# Editing a minibinder against a Rhizobacter DUF4440 protein

The target was a DUF4440 domain-containing protein from an unclassified Rhizobacter, possibly just one domain of it: MTPDAWNFPSADERQRIDAVLETYTSSVSAGDSQRFESQLLDLKIPFSGVWSELPASANLVTIQDYAGFRKSIFESGKQFKQRFSNIRIEQVGSVAQVSLDYETALKDAAFDGKGWKVLHLLKVDGRWKIASEFFTRYPR

The starting design was a 68-residue minibinder: SEDDGEVGGLTKAESDELRKRIAEQIVRMKKDGESESLAELLVIDFRGLLTDRQTKELEELVKVVWAQ

Computed backbone of the complex, before any changes:
Amino acid sequence: MTPDAWNFPSADERQRIDAVLETYTSSVSAGDSQRFESQLLDLKIPFSGVWSELPASANLVTIQDYAGFRKSIFESGKQFKQRFSNIRIEQVGSVAQVSLDYETALKDAAFDGKGWKVLHLLKVDGRWKIASEFFTRYPR
Amino acid sequence: SEDDGEVGGLTKAESDELRKRIAEQIVRMKKDGESESLAELLVIDFRGLLTDRQTKELEELVKVVWAQ
């Protein structure tokens, strides 16, 4: 018996969702937009974030949609490394919510900033797809 | 010029104001002891809202500020 079985994934569903997250970071690190985009429900999904260290930036969103993310990550001409930690997953049926800590750095730089990311996933045709993402970077 | 048109749904005036705000943040990050690579990531995060010219100018600003 599990304490929260109705809103938590089974071991198998957790593995499937973990595979989506692994593809996320590995495709970012490889600069592979085609592989990254295969995990998205649609190229027009909500996909945005802010820098929390910009006092005036309460009014400014850094990335406003996936097209902006693609331009920043896959079309910048830069190489990155990215990793996730503290992954928490809730699931009911074909809907899941994921929260996690992330670190992104230029390939040859040290990880020295952190962010927090929330994703909503939908299971479509037996596959989990990213339906939205919101994020912020932590203060130093 | 073609780089000064609407980018990411911003007017030219909004884009110019955004560039100014980012430049101020870069200077503040240096003063606060943040790394050059983190300032580079800040500029990269805004690429969807900046022209290529503005991006290049901000990338050069990061280099200049951290060369001090």
């Amino acid at each position: 018996m599990t304490p929260d079985a109705w809103n938590f994934p089974s071991a198998d569903e957790r593995q499937r969702i973990d595979a989506v997250l692994e593809t996320y970071t590995s495709s970012v690190s490889a600069g592979d937009s085609q592989r990254f985009e295969s995990q998205l429900l649609d190229l027009k999904i909500p996909f945005s974030g802010v820098w929390s260290e910009l006092p005036a930036s309460a009014n400014l969103v850094t990335i406003q949609d996936y097209a902006g993310f693609r331009k920043s990550i896959f079309e910048s001409g830069k190489q990155f490394k990215q990793r996730f930690s503290n992954i928490r997953i809730e699931q009911v049926g074909s809907v899941a919510q994921v929260s996690l800590d992330y670190e992104t750095a230029l390939k040859d730089a040290a990880f020295d900033g952190k962010g927090w990311k929330v994703l909503h996933l939908l299971k479509v045709d037996g596959r989990w797809k990213i339906a939205s993402e919101f994020f912020t970077r932590y203060p130093r | 010029s073609e780089d000064d048109g609407e980018v990411g749904g911003l007017t030219k005036a909004e884009s110019d104001e955004l560039r100014k705000r980012i430049a101020e943040q870069i200077v503040r990050m240096k003063k606060d002891g943040e790394s050059e690579s983190l300032a580079e990531l800040l500029v990269i995060d805004f690429r969807g809202l900046l022209t290529d010219r503005q991006t290049k100018e901000l990338e050069e600003l990061v280099k200049v500020v951290w060369a001090q």

The site combined target strand residues (W51, F80, L106), a helical stretch (K71, S72) and loops (L54, L60, T62, D112). The binder approached it mainly through helix 2, with further contacts from helix 1 and the loop between them.

All structures and binding changes here came from a computational model's assessment of predicted interfaces, and none was measured. Each step edited the baseline, meaning the best design so far, and was compared with it.

## 1. Position 38

The first edit was L to M at position 38 in binder helix 2, where leucine rested against target W51. Predicted binding was essentially unchanged, so the baseline stayed. Methionine kept W51 and also reached target D112 and G113, apparently an equivalent way to cover this patch.

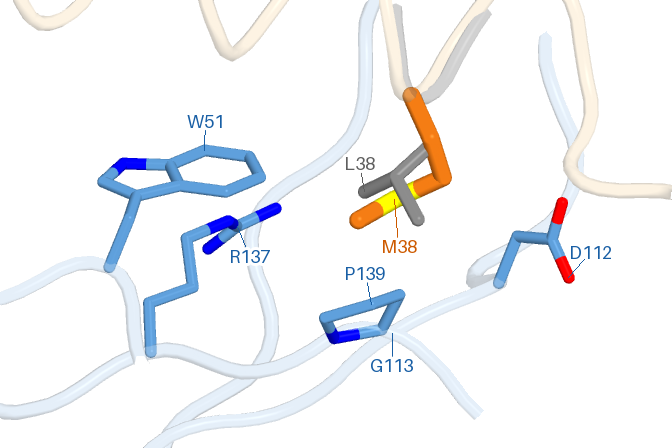
L to M at position 38 near target W51, D112 and G113, with the old side chain gray, the new one orange and target residues blue. Throughout, dashed lines are the polar contacts of just the one model drawn; some don't hold up in repeat predictions, and the text doesn't count them.

## 2. Position 41

L41, in binder helix 2, packed against target F80 and was changed to R. This was predicted to weaken binding and was discarded. Arginine hydrogen-bonded to the backbone of target T104 and D112, but left F80 and came close to target R137. Lost hydrophobic packing and repulsion between positive charges probably outweighed the new bonds.

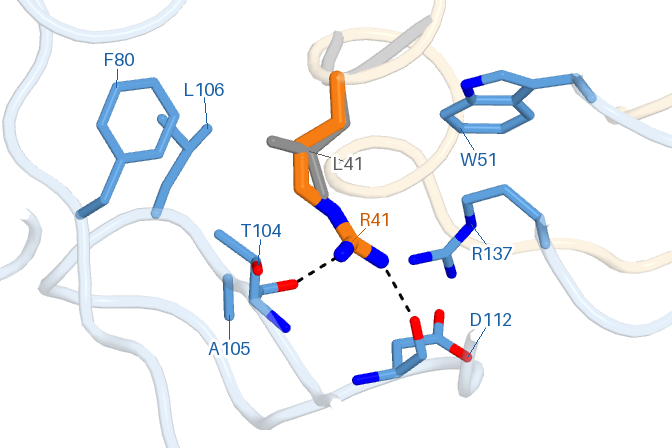
L to R at position 41, with target F80, T104, D112 and R137.

## 3. Positions 8, 34 and 44

This step combined G to N at position 8, E to K at 34 and I to M at 44. Loop residue G8 had no steady contact, and loop residue E34 touched target R140. I44, in helix 2, lay against target S72 and F80, with a backbone hydrogen bond to S72.

The modelled interface held level, and the baseline remained. N8 and K34 only grazed the target. M44 preserved the backbone bond and F80 contact while reaching target K78, suggesting that it could stand in for isoleucine.

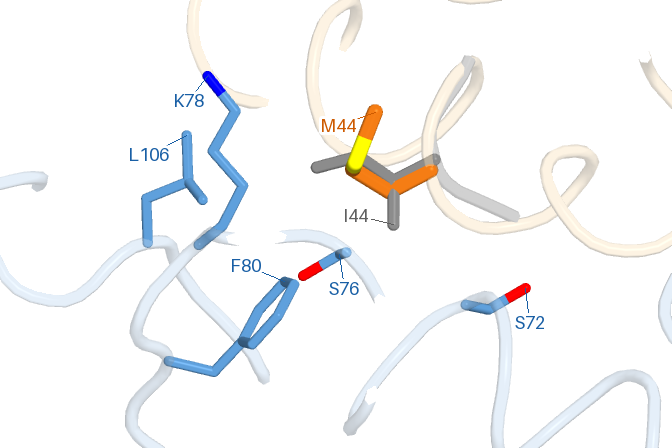
I to M at position 44, with target S72, K78 and F80.

## 4. Positions 34, 44 and 47

The edits were E to D at position 34, I to L at 44 and R to T at 47. E34 touched target R140, and I44 touched S72 and F80. Binder R47, in helix 2, packed on target K71 and S76 and hydrogen-bonded to K71 and the E75 backbone.

The modelled interface deteriorated sharply, and the variant was dropped. No reliable pose emerged, leaving no contacts to explain the loss or assign it to one edit.

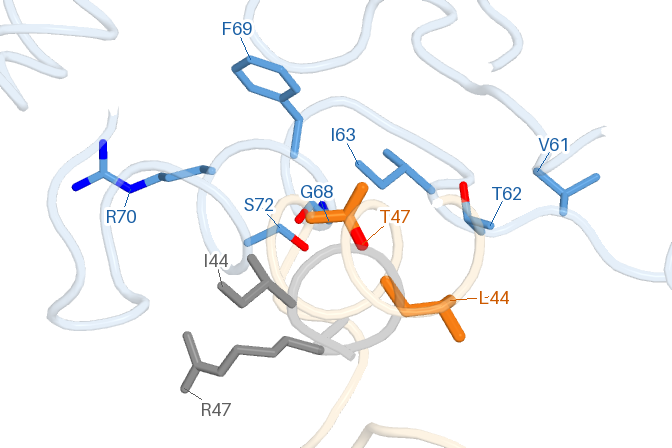
R to T at position 47 and I to L at 44, laid onto the earlier design's pose near target G68, F69 and S72.

## 5. Positions 38 and 46

Next came L to Y at position 38 and F to I at 46, where the old helix 2 residues touched target W51 and T62, respectively. Predicted binding stayed about the same, and neither edit was retained.

Y38 kept W51, spread onto target D112, G113 and P139, and hydrogen-bonded to the Y138 backbone. I46 still touched T62. Position 38 evidently had room for a ring, although a gain at one position could have masked a loss at the other.

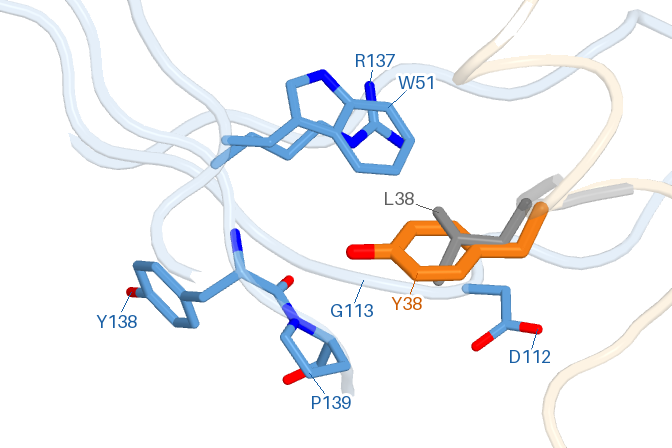
L to Y at position 38, with target W51, D112, Y138 and P139.

## 6. Position 42

The edit was L to W at position 42, a helix 2 residue packed against target W51. It was predicted to strengthen binding, and this design became the baseline. Tryptophan retained W51 and added target L54, while binder R47 gained contact with S72. The broad indole ring probably covered hydrophobic surface beyond leucine's reach.

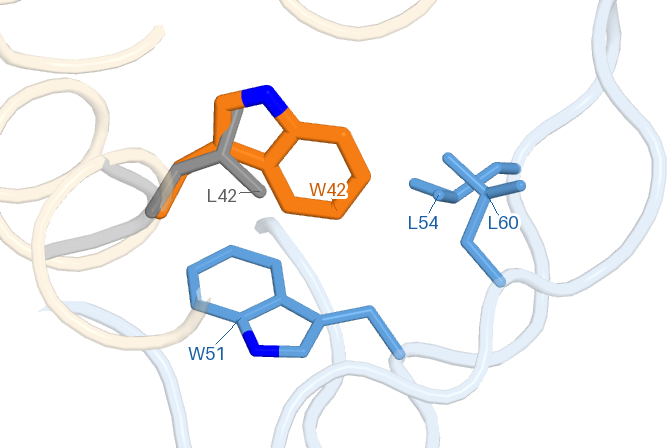
L to W at position 42, with target W51, L54 and L60.

## 7. Positions 47 and 48

R to Q at position 47 was paired with G to L at 48, also in helix 2. Arginine lay along target K71, S72 and S76, while glycine just brushed G68, K71 and S72.

Binding was predicted to weaken greatly, so both edits were discarded. L48 pressed against target I63, G68 and K71, while Q47 lost arginine's hydrogen bonds and most of its packing. Bulk in place of glycine may have wedged the helices apart, though glutamine could also have contributed.

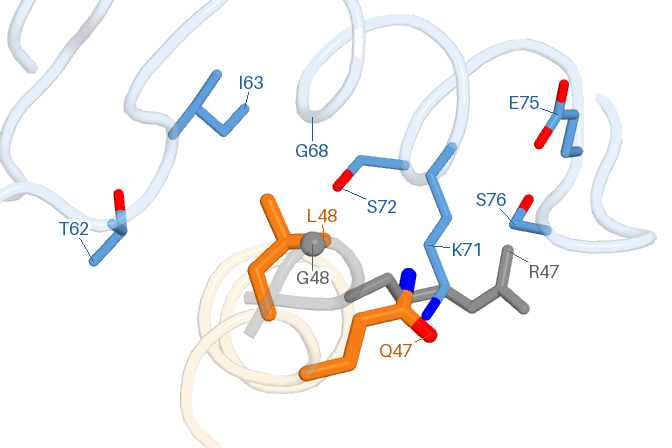
R to Q at position 47 and G to L at 48, with target I63, G68, K71 and S72.

## 8. Position 50

Binder L50, in the loop after helix 2, made a backbone hydrogen bond to target K71 and was changed to D. The modelled interface deteriorated severely, with no dependable pose, and leucine stayed. Aspartate can make the same backbone bond, so that contact did not explain the result. Perhaps leucine supported the binder's own fold.

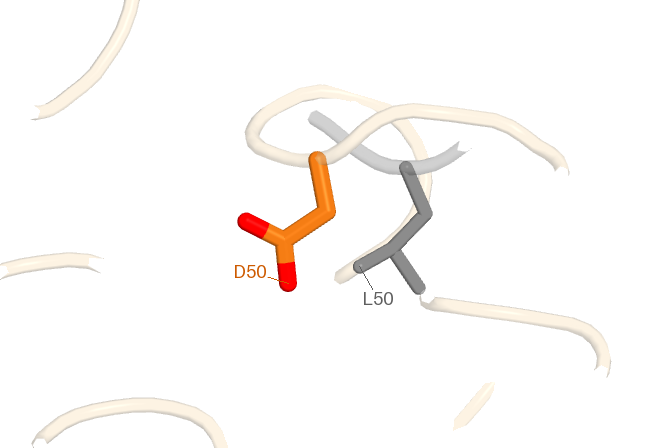
L to D at position 50, with no target residue close enough to be drawn.

## 9. Position 47

Here the sole edit was R to W at position 47, where arginine contacted target K71, S72, E75 and S76. The model predicted little change in binding, and the baseline stood. Tryptophan kept the backbone bond to K71 and packing on S76. Arginine's charge and side-chain hydrogen bonds thus appeared replaceable.

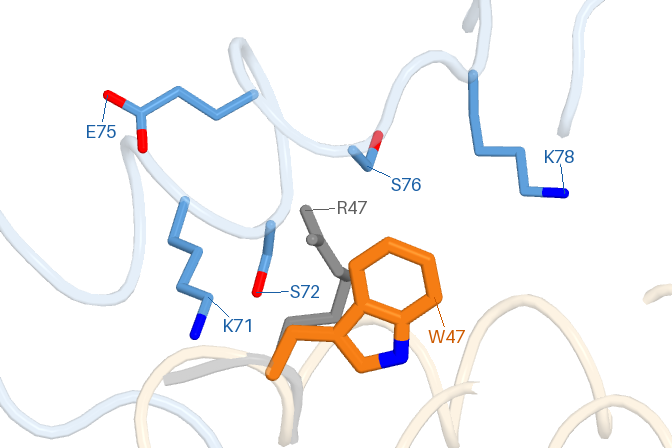
R to W at position 47, with target K71, S72, E75 and S76.

## 10. Positions 34 and 66

The edits were E to H at position 34 and W to Y at 66. In this baseline, E34 touched target P139 and R140 and sat near the similarly charged D112. W66, in helix 3, had no steady target contact.

The modelled interface improved, and both edits were carried forward. H34 rested on P139, binder S35 gained a backbone bond to D112, and W42 reached target S57. Y66 still made no steady contact. Relief of charge repulsion may have helped, but neither edit was tested alone, and the step 3 combination had also removed E34 without benefit.

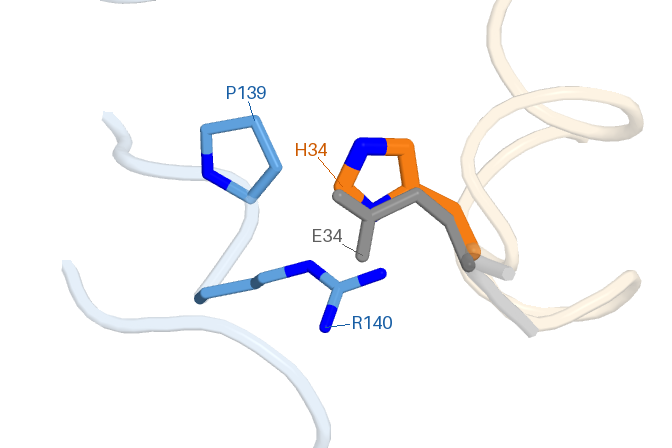
E to H at position 34, with target P139 and R140.

## 11. Positions 34, 38 and 47

This step changed H to S at position 34, L to A at 38 and R to Q at 47. H34 touched target P139, L38 covered W51, D112 and P139, and R47 lay along K71, S72 and S76.

Predicted binding weakened substantially, and the baseline was kept. S34 left P139, A38 retained only D112, and binder L41 and W42 lost W51 and L54, respectively. Since Q47 kept its packing, shrinking the other two side chains was a plausible cause, though not an isolated one.

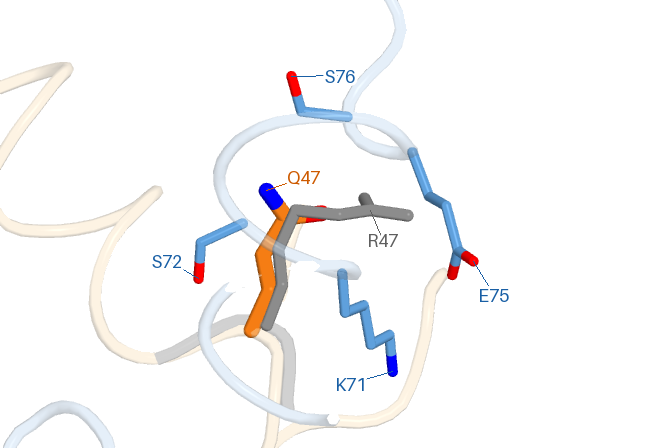
R to Q at position 47, with target K71, S72, E75 and S76.

## 12. Positions 34 and 40

H to G at position 34 came with E to K at 40. Histidine touched target P139, and the helix 2 glutamate touched L106. A large deterioration of the modelled interface followed, and the pair was rejected. Without a trustworthy pose, contacts offered no explanation. A looser loop and the charge reversal were both possible causes.

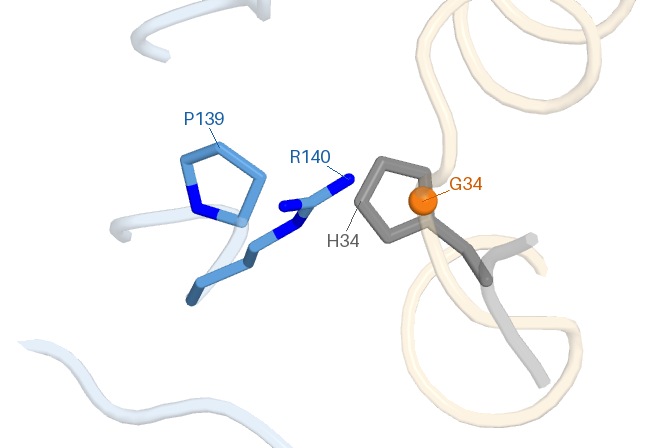
H to G at position 34, with target P139 and R140.

## 13. Positions 18, 41 and 44

The edits were L to E at position 18, L to I at 41 and I to T at 44. L18, in helix 1, touched target L60. L41 packed against W51, F80 and L106, and I44 against S72 and F80.

Together they were predicted to weaken binding and were set aside. E18 still touched L60, but I41 moved to target A105 and R137, and T44 kept only S72. As in step 2, reduced coverage of F80 may have been costly, though these edits were not separated.

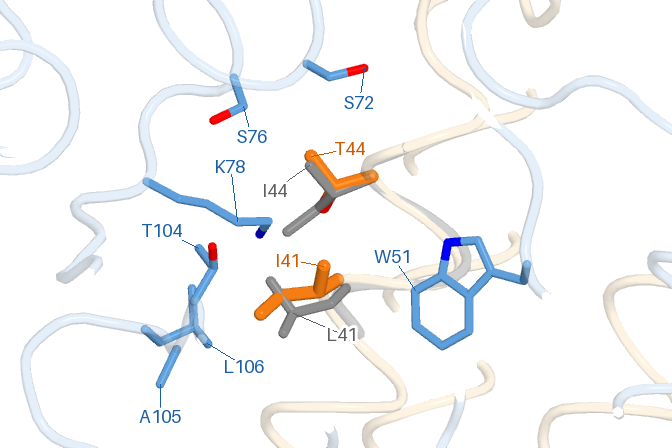
L to I at position 41 and I to T at 44, with target W51, S72, A105 and L106.

## 14. Positions 21, 35 and 47

R to Q at position 21 accompanied S to T at 35 and R to M at 47. R21, in helix 1, touched target L60, loop residue S35 hydrogen-bonded to D112, and R47 lay along K71, S72 and S76.

The modelled interface was about as good as before, leaving the baseline in place. Q21 kept L60, T35 kept a side-chain bond to D112, and M47 reproduced arginine's packing. Nonpolar contact again seemed sufficient at position 47.

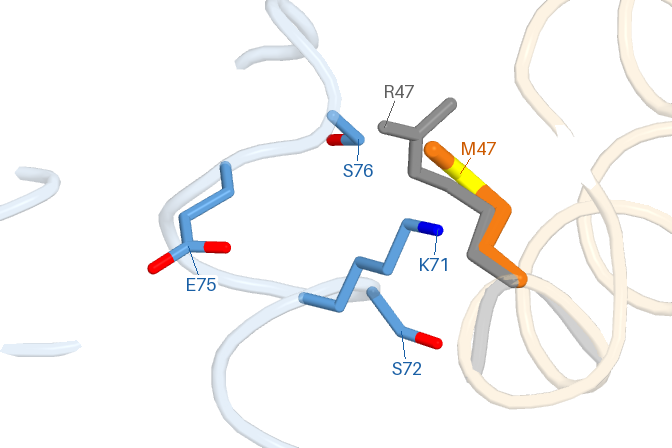
R to M at position 47, with target K71, S72, E75 and S76.

## 15. Position 46

Binder F46, now touching both target L60 and T62, was changed to L. The edit was predicted to weaken binding, so phenylalanine remained. Leucine reached only T62, and binder R21 also lost L60. The ring probably helped cover L60. Isoleucine had been tolerated in step 5, but alongside another edit and in a baseline where F46 touched only T62.

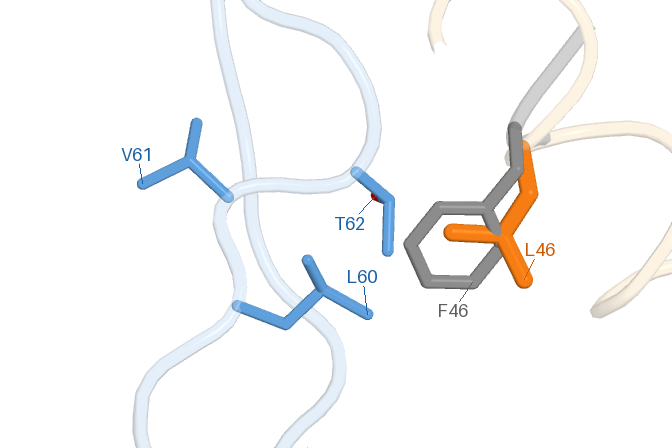
F to L at position 46, with target L60, V61 and T62.

## 16. Positions 18, 25 and 46

The edits were L to V at position 18, Q to L at 25 and F to Y at 46. L18 touched target L60, and F46 touched L60 and T62. Q25, in helix 1, contacted L54 and S57 and hydrogen-bonded to the A56 backbone.

The modelled interface deteriorated markedly, and none was kept. V18 nearly lost L60, L25 shifted onto target W51, and Y46 hydrogen-bonded to W51 and T62. Meanwhile binder L38 and L41 lost W51, and W42 lost L54. The newcomers may have displaced a better arrangement around W51.

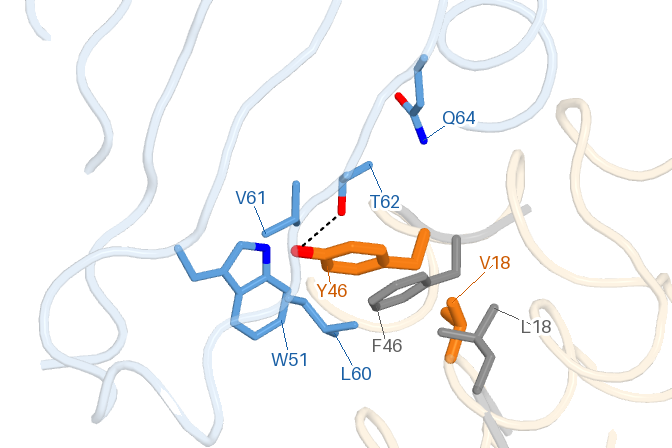
F to Y at position 46 and L to V at 18, with target W51, L60 and T62.

## 17. Positions 47 and 48

This pair was R to S at position 47 and G to M at 48. Arginine packed on target K71, S72 and S76, while glycine lightly touched G68, K71 and S72.

Predicted binding became much weaker, and the baseline stood. S47 made only a hydrogen bond to S72, M48 pushed against target W51, Q64 and G68, and the binder shifted. As in step 7, crowding at position 48 was plausible but could not be separated from lost packing at 47.

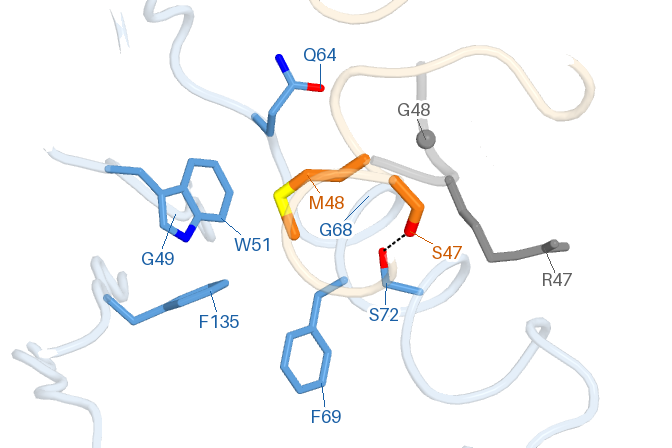
G to M at position 48 and R to S at 47, with target W51, Q64, G68 and S72.

## 18. Positions 10, 47 and 49

The edits were L to K at position 10, R to I at 47 and L to Q at 49. Loop residue L10 had no steady contact, R47 lay along target K71, S72 and S76, and L49, in helix 2, touched Q64.

The combination was predicted to strengthen binding and became the baseline. K10 only skimmed Q64, and I47 packed on K71 and S72. Q49 hydrogen-bonded to Q64 and the backbone of target V61 and T62, while binder Q25 and W42 reached A58. Glutamine's amide plausibly suited these polar loop groups better than leucine had, although no edit could be credited individually.

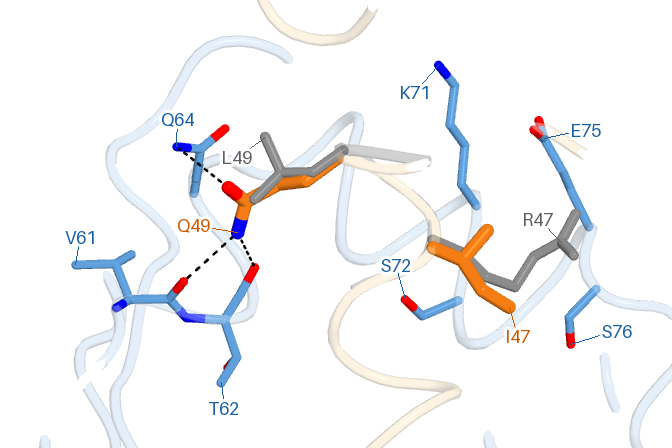
R to I at position 47 and L to Q at 49, with target V61, T62, Q64, K71 and S72.

## The final design and what the target wants

The best design combined the edits from steps 6, 10 and 18: SEDDGEVGGKTKAESDELRKRIAEQIVRMKKDGHSESLAELWVIDFIGQLTDRQTKELEELVKVVYAQ

Its interface was confidently modelled, and it was predicted to bind far more strongly than the start.

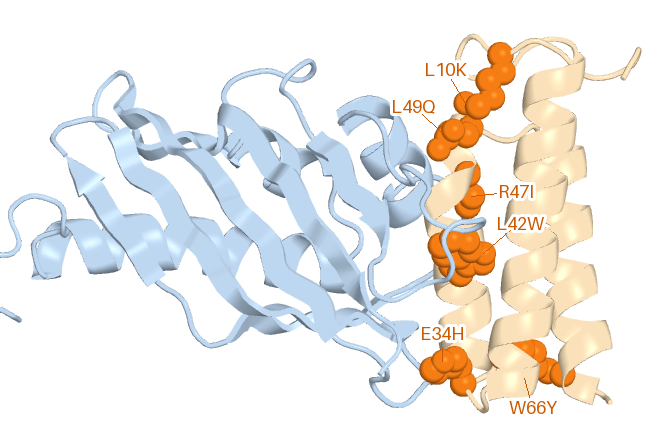
The final complex, with the target pale blue, the binder pale orange and side chains differing from the start as orange spheres.

The predictions favored a hydrophobic face on binder helix 2. Tryptophan at position 42, the only gain isolated to one edit, covered target W51, L54, A58 and L60. Around it, they favored leucine at 41 and isoleucine or methionine at 44 against F80, phenylalanine at 46 against L60 and T62, and a sizeable hydrophobic residue at 38 against W51. Position 47 accepted arginine or a substantial nonpolar side chain beside target K71, S72 and S76.

Polar groups completed the favored interface: binder S35 bonded to target D112, D45 to W51 and Q49 to the V61–Q64 loop. H34 rested on target P139, and E59 formed a salt bridge with K78.

The predictions argued most directly against arginine at 41, leucine at 46 and aspartate at 50. With less certainty, because the edits came in groups, they also disfavored bulk at 48, small residues at 34 and 38, and serine, threonine or glutamine at 47. Extra hydrogen bonds did not appear to repay lost hydrophobic packing around target W51 and F80.